# Variants of a minibinder against a bacterial C4-type zinc ribbon domain-containing protein

The target is a bacterial C4-type zinc ribbon domain-containing protein.

Target sequence: MNPKIETLRSLEEFDHILRDIENEHYQVAGFKIVKPSSEFIKIAEKGRAKLTKKIDPRILAQYERIMKRYGGRVVVQVIHEFCGGCYVKLPSELAARCRTELVTCPNCGRFLYYVK

Starting binder sequence: DHEDAEVFKLLAGEIRKFFAREIRDIQRRFGEHTRLGLRLARPARRFYRSLMRRLNRLIRKYQ

Predicted starting complex, target first:
Amino acid sequence: MNPKIETLRSLEEFDHILRDIENEHYQVAGFKIVKPSSEFIKIAEKGRAKLTKKIDPRILAQYERIMKRYGGRVVVQVIHEFCGGCYVKLPSELAARCRTELVTCPNCGRFLYYVK
Amino acid sequence: DHEDAEVFKLLAGEIRKFFAREIRDIQRRFGEHTRLGLRLARPARRFYRSLMRRLNRLIRKYQ
């Protein structure tokens, strides 16, 4: 798998962990999730920075834009030549390029990876 | 990179502290040994284990 896409997958996993911790929707009857401490936030920011420093700023900007737009599933699998995010059929040439290159879906802009 | 893994390990520690406080808060409100207190603490423990599993995957990747 392309190292650039693997770094983006790691970043998305990290961002999902942080979002799940901060998400007040994990309430249970009369129970509220307390917001993380300032020390947690500082460490989380440091951890994220170590991942993002390895990413081209334009690629990171697109990742952030897609994450903001869809709330997740920014880096998705190609399934039978379909985008795993928006489910549009990809050109066969583009689907083949996902094995070796960092490519995005022409319809939704999500980052694509392929697992045989 | 070992330095990347250390930051993720520090984050794991903060998550552990966070959930220890959450479990204590449930116990304070609903009783530590009551059926209700134990039932309400279980989802918090399950969620914690899920988060730690995912974060440990990242730690292993960057060791």
């Amino acid at each position: 798998m392309n190292p650039k896409i693997e770094t983006l997958r790691s970043l998305e996993e990290f961002d999902h962990i942080l979002r799940d911790i901060e998400n007040e929707h994990y309430q249970v009857a009369g129970f509220k999730i307390v917001k993380p401490s300032s020390e947690f936030i500082k460490i989380a920011e440091k951890g994220r920075a170590k991942l993002t420093k390895k990413i081209d700023p334009r690629i990171l900007a697109q990742y952030e834009r897609i994450m903001k737009r869809y709330g997740g599933r920014v880096v998705v699998q190609v399934i039978h030549e379909f985008c795993g995010g928006c489910y549009v059929k990809l050109p066969s040439e583009l689907a083949a390029r996902c094995r070796t290159e960092l490519v995005t879906c022409p319809n939704c802009g999500r980052f694509l990876y392929y697992v045989k | 990179d070992h330095e990347d893994a250390e930051v993720f390990k520090l984050l794991a520690g903060e998550i552990r502290k966070f959930f220890a406080r959450e479990i204590r808060d449930i116990q304070r409100r609903f009783g530590e040994h009551t059926r209700l207190g134990l039932r309400l603490a279980r989802p918090a423990r399950r969620f914690y284990r899920s988060l730690m599993r995912r974060l440990n995957r990242l730690i292993r990747k960057y060791q």

All structures and effects described here are computed predictions, and none has been confirmed by experiment.

Mutant 1. Phe8Leu/Glu22Leu in the binder's first helix is predicted to be harmless, and the starting design remains the running best. Leu8 keeps target Phe14 but loses Gly47 and Leu51, while Leu22 only grazes target Val28 and Val34, where Glu22 rested against Phe31 and Val34. Binder Asp4 also loses its salt bridges, with no evident net cost.

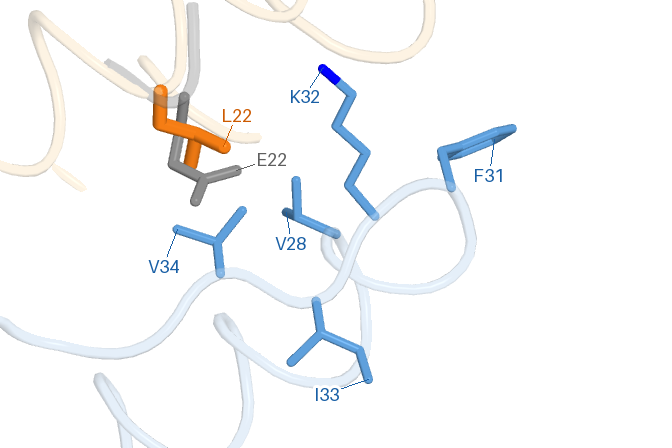
Glu22Leu near target Val28, Phe31 and Val34, with the old side chain in gray, the new one in orange and target residues in blue. Each close-up shows one of several predicted models, with close polar atoms joined by dashes; only those that persist from model to model count as bonds in the text.

Mutant 2. Asp4Ile is predicted to boost binding and becomes the running best. Asp4 forms salt bridges with target Lys50 and Lys54, whereas Ile4 lies against both lysines and reaches target Leu51. Binder Asp1 takes over the bridge to Lys54. The lysines' hydrocarbon stems and the leucine probably form a patch that suits a nonpolar side chain.

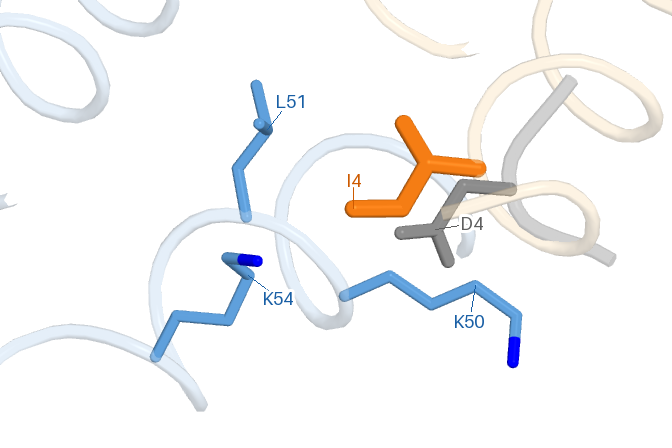
Asp4Ile with target Lys50, Leu51 and Lys54.

Mutant 3. Phe47Arg, in the second helix, is level with the running best by the score and is not kept. The ring's packing against target Asp20 and Ile21 gives way to hydrogen bonds with their backbone and contact with target Tyr26, apparently an even exchange.

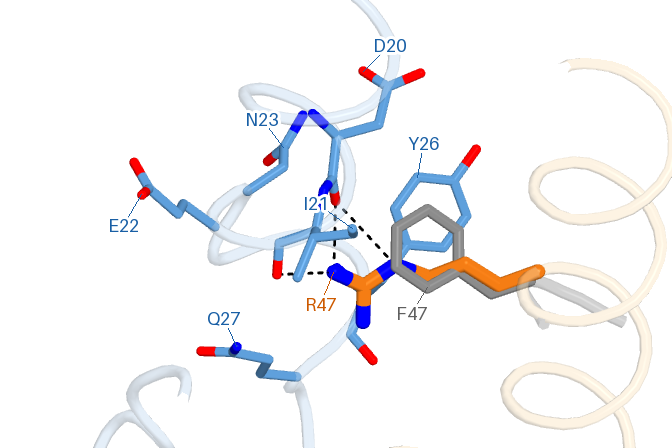
Phe47Arg with target Asp20, Ile21 and Tyr26.

Mutant 4. Phe47Val is predicted to be harmless, leaving the running best unchanged. The smaller valine meets target Tyr26 in place of Asp20 and Ile21. Together with mutant 3, this suggests that position 47 does not need an aromatic ring.

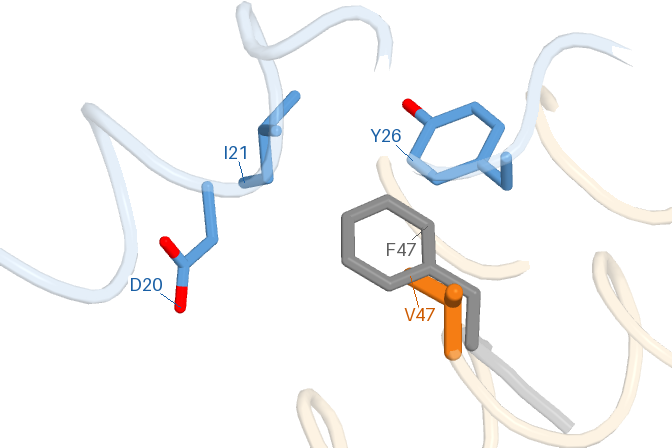
Phe47Val with target Asp20, Ile21 and Tyr26.

Mutant 5. Glu14Val/Pro43Ala makes little difference to the score and is set aside. Val14 retains target Glu39 and Phe40 but not Ile43, and Ala43 loses proline's faint contact with target Val28. Binder Phe8 gains target Gly47, which may offset these losses.

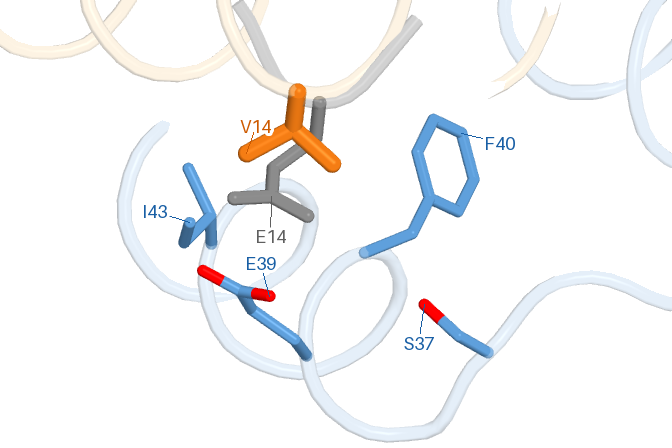
Glu14Val with target Glu39, Phe40 and Ile43.

Mutant 6. Leu10Tyr is predicted to diminish binding and is dropped. Either side chain rests on target Ile43, but with tyrosine, binder Val7, Phe8 and Glu14 lose target Lys46, Leu51 and Ile43, respectively. The rigid, bulky ring may disturb how the first helix sits.

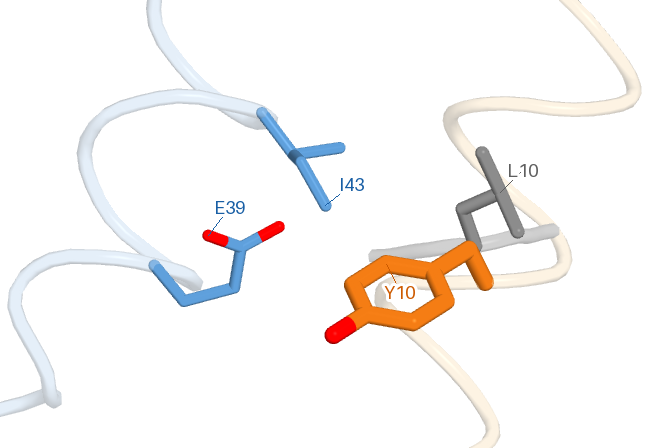
Leu10Tyr with target Glu39 and Ile43.

Mutant 7. Asp25Ala is neutral by the score, so the running best stands. Neither residue at this first-helix position holds a stable contact with the target, which probably explains why removing the charge changes little.

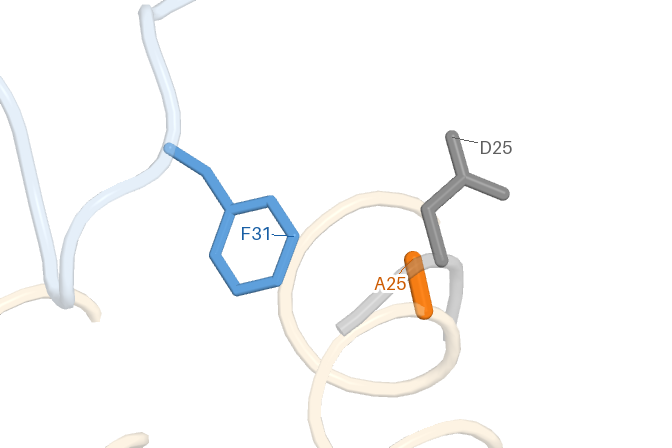
Asp25Ala with target Phe31.

Mutant 8. Leu10Arg is predicted to be harmless and is not adopted. Arg10 preserves the contact with target Ile43 and adds a salt bridge to Glu39, but it also approaches the positive charge of target Lys46. Attraction and repulsion may cancel, and the flexible chain seems easier to accommodate than tyrosine.

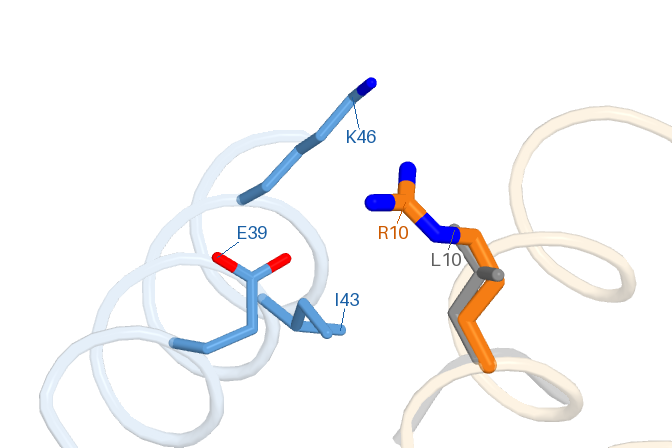
Leu10Arg with target Glu39, Ile43 and Lys46.

Mutant 9. Phe8Leu alone scores about the same as the running best and is not kept. Leu8 holds target Phe14 but gives up Leu51, and binder Asp1 loses its bridge to target Lys54. A sizeable aliphatic side chain appears sufficient here.

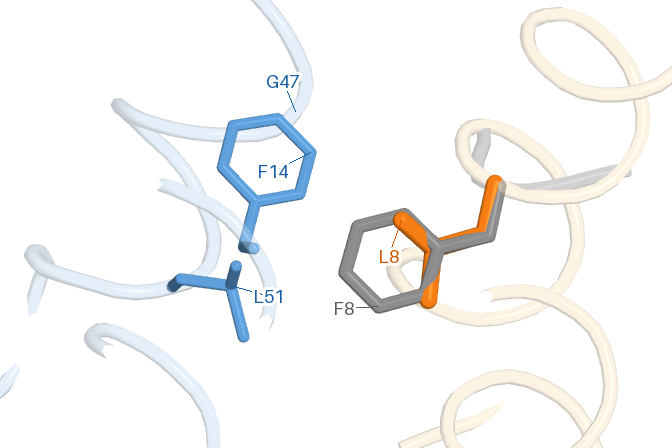
Phe8Leu with target Phe14, Gly47 and Leu51.

Mutant 10. Glu14Val alone leaves predicted binding essentially unchanged and is set aside. As in mutant 5, valine keeps target Glu39 and Phe40 and loses Ile43. Neither glutamate's charge nor its reach seems necessary.

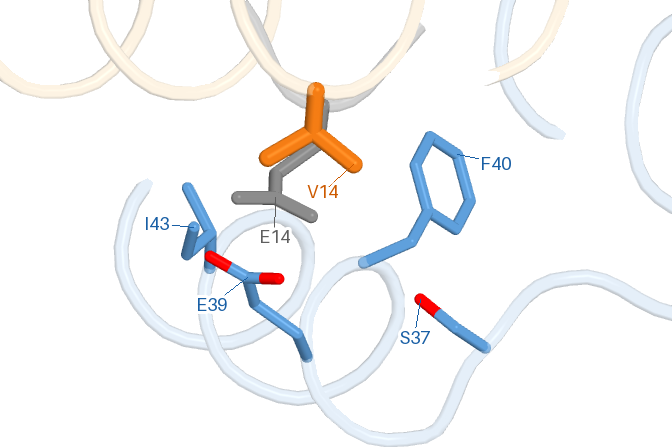
Glu14Val with target Ser37, Glu39, Phe40 and Ile43.

Mutant 11. Asp25Ala/Pro43His is superior by the score, and both edits enter the running best. In the second helix, Pro43 only brushes target Val28, whereas His43 settles against Tyr26. Ala25 comes within light contact of target Ile33 and Val34. Binder Phe8 gains target Gly47, and binder Phe18 gains target Ile21 and Lys35. Because Asp25Ala alone is neutral, the benefit likely depends on the histidine, perhaps through contact between rings, although cooperation with Ala25 is not excluded.

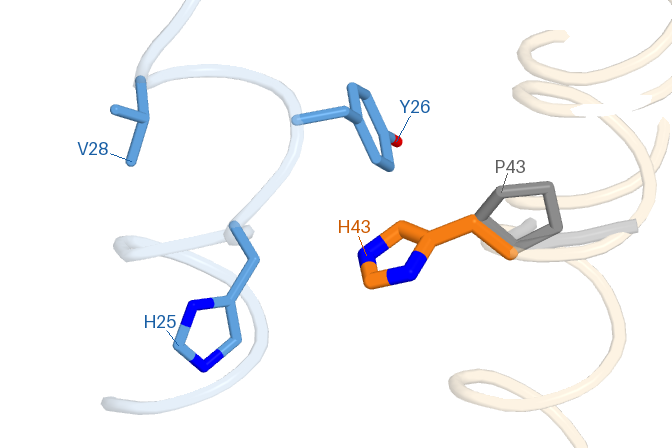
Pro43His with target His25, Tyr26 and Val28.

Mutant 12. Phe8Val/Leu10Val is predicted to be strongly harmful and is rejected. Phe8 spans target Phe14, Gly47 and Leu51, but Val8 scarcely reaches Phe14. Val10 still meets target Ile43. Further along the helix, binder Glu14, Phe18 and Arg21 lose contacts. Lost bulk at position 8 is the likelier cause, though this pair does not separate the edits.

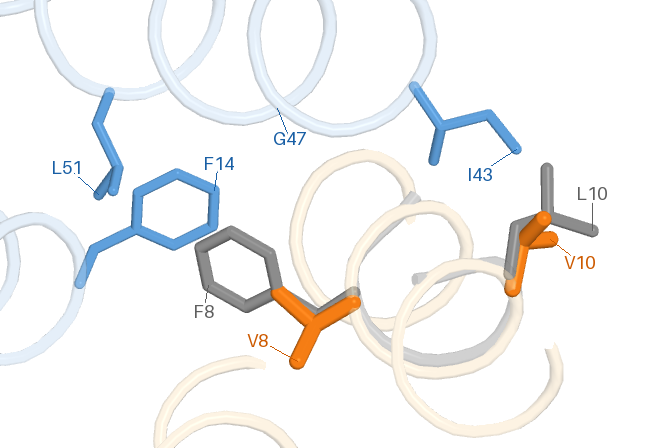
Phe8Val/Leu10Val with target Phe14, Ile43, Gly47 and Leu51.

Mutant 13. Lys61Arg/Tyr62Val, at the end of the second helix, is predicted to be harmless and is not carried forward. Arg61 loses lysine's bonds to target Glu6 and Ser10 and sits near the like charge of target Arg9. Val62 lacks tyrosine's hydrogen bond to target Ser10 and only skims that residue and Leu51. Binder Ile26 gains target Phe31, but the contacts do not readily explain why the losses cost so little.

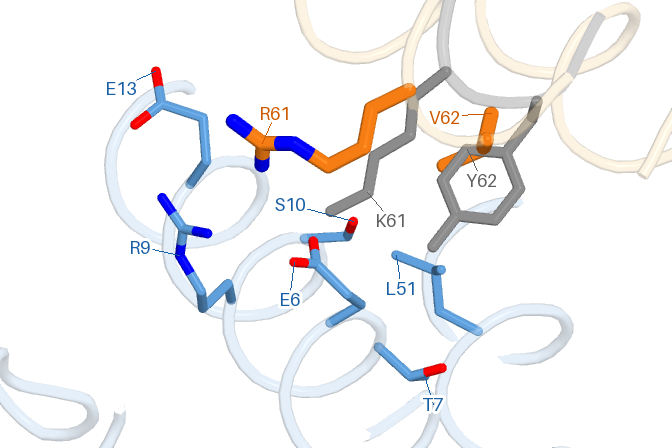
Lys61Arg/Tyr62Val with target Glu6, Arg9, Ser10 and Leu51.

Mutant 14. Val7Asn/Ala44Met is inferior by the score and is dropped. Val7 lies against target Lys46, Gly47 and Lys50, while Asn7 keeps only Gly47, adding a hydrogen bond to its backbone. Met44 makes fuller contact with target Tyr26 than alanine does, yet binder Phe8 and Phe18 lose the contacts gained in mutant 11. Either polarity at position 7 or bulk at position 44 could be responsible.

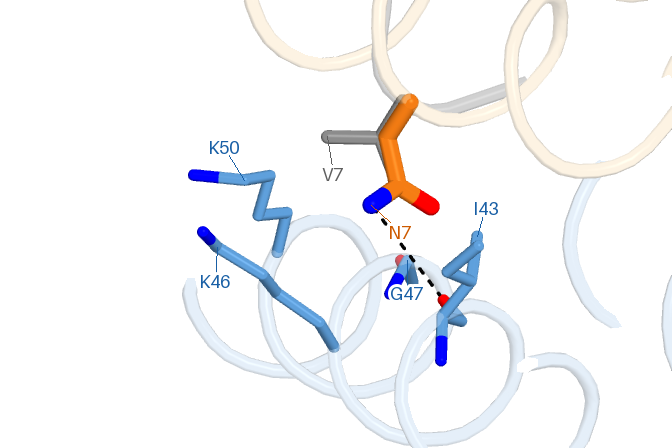
Val7Asn with target Lys46, Gly47 and Lys50.

Mutant 15. Phe8Ala is predicted to diminish binding sharply and is rejected. Ala8 has no lasting contact with target Phe14, Gly47 or Leu51, and binder Arg21 loses its hydrogen bond to the backbone of target Lys35. This edit isolates position 8. Since leucine is tolerated, the requirement seems to be a hydrophobic side chain long enough to press against target Phe14.

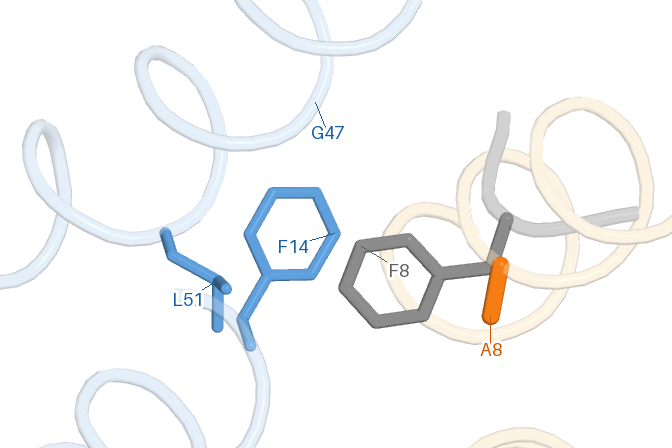
Phe8Ala with target Phe14, Gly47 and Leu51.

Mutant 16. Glu22Phe/His43Tyr roughly ties with the running best by the score and does not replace it. Phe22 gives up target Tyr26 and a backbone hydrogen bond to Val34, spreading instead over target His25, Val28, Ile33 and Val34. Tyr43 moves from target Tyr26 to Val28 and Glu24, hydrogen bonding with the latter. The new contacts may merely compensate for the old.

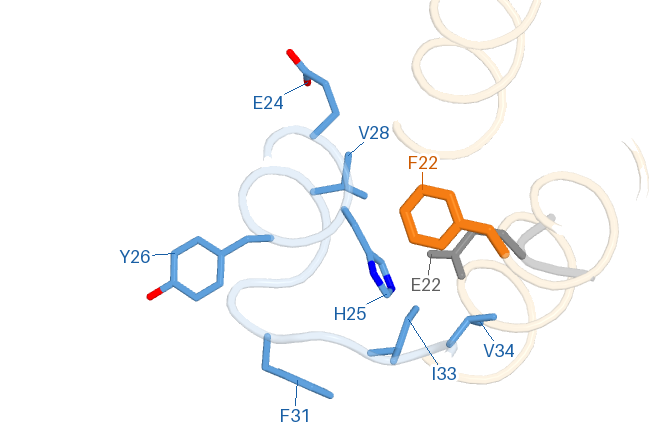
Glu22Phe with target His25, Tyr26, Val28, Ile33 and Val34.

Mutant 17. Phe18Asp/Phe47His is predicted to be harmful and is discarded. Phe18 nestles against target Ile21 and the loop residues Val34, Lys35 and Pro36, whereas Asp18 only grazes target Pro36, Ser37 and Phe40. His47 loses target Asp20 and Ile21 and hardly reaches Glu24. Given the tolerance of position 47 in mutants 3 and 4, a short, charged residue on this largely nonpolar patch makes Asp18 the likelier cause, though it is not tested alone.

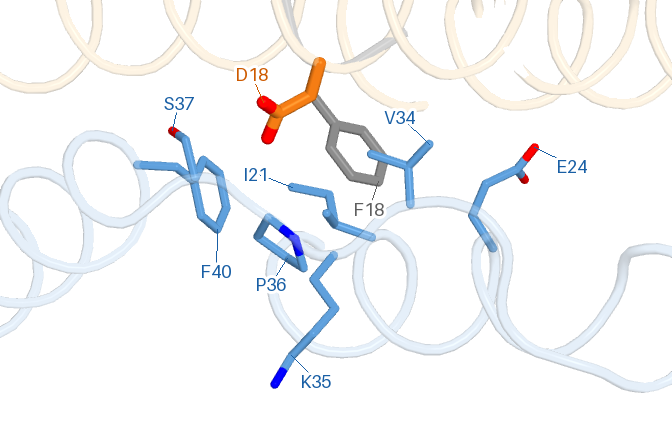
Phe18Asp with target Ile21, Val34, Lys35, Pro36 and Phe40.

Mutant 18. Ile4Asn/Arg29Trp is predicted to be harmless and is not kept. Asn4 loses target Lys54 and retains only light contact with Lys50 and Leu51, and Trp29 engages target Phe31 less than arginine does. A new salt bridge from binder Arg57 to target Glu13 may compensate. Alternatively, the benefit in mutant 2 may owe as much to removing aspartate as to adding nonpolar contact.

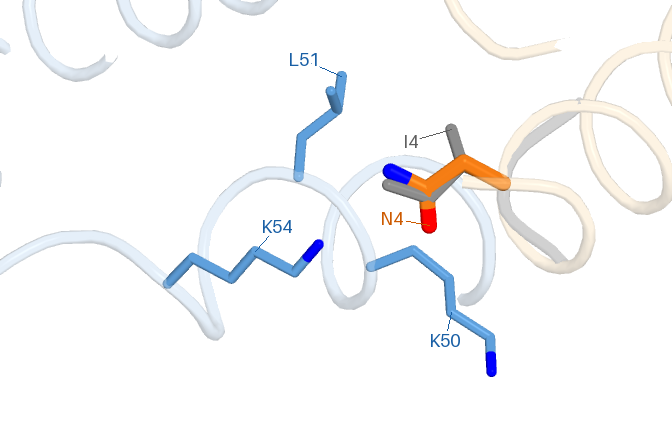
Ile4Asn with target Lys50, Leu51 and Lys54.

The overall best is mutant 11, which carries Asp4Ile/Asp25Ala/Pro43His relative to the start. It is far superior to the starting design by the score, and its interface is predicted with confidence.

Final binder sequence: DHEIAEVFKLLAGEIRKFFAREIRAIQRRFGEHTRLGLRLARHARRFYRSLMRRLNRLIRKYQ

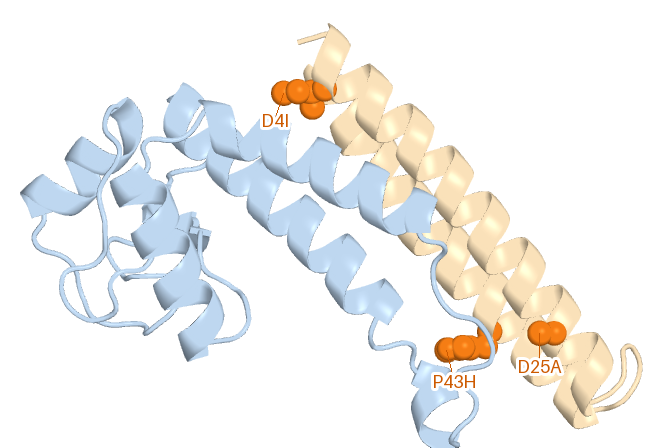
The final complex, with the target in pale blue, the binder in pale orange and the side chains of Ile4, Ala25 and His43 as orange spheres.

The predictions favor a binder that lays a hydrophobic face across target Phe14, Ile17, Ile21, Phe40, Ile43 and Leu51. The clearest need is a large nonpolar residue at binder position 8, where phenylalanine or leucine serves. Binder Leu11, Ile15, Leu51 and Leu58 complete this face in the model but are untested. Keeping binder Val7 and Phe18 also appears favorable, on the evidence of paired edits. Isoleucine is preferred to aspartate at position 4, and histidine, beside target Tyr26, to proline at position 43, at least with Ala25 present.

Binder positions 14, 22, 47, 61 and 62 accept some variation, and an added salt bridge or hydrogen bond does not reliably boost predicted binding. The predictions chiefly disfavor a small residue at position 8, followed by tyrosine at position 10 and, less certainly, aspartate at 18 and the pairing of asparagine at 7 with methionine at 44.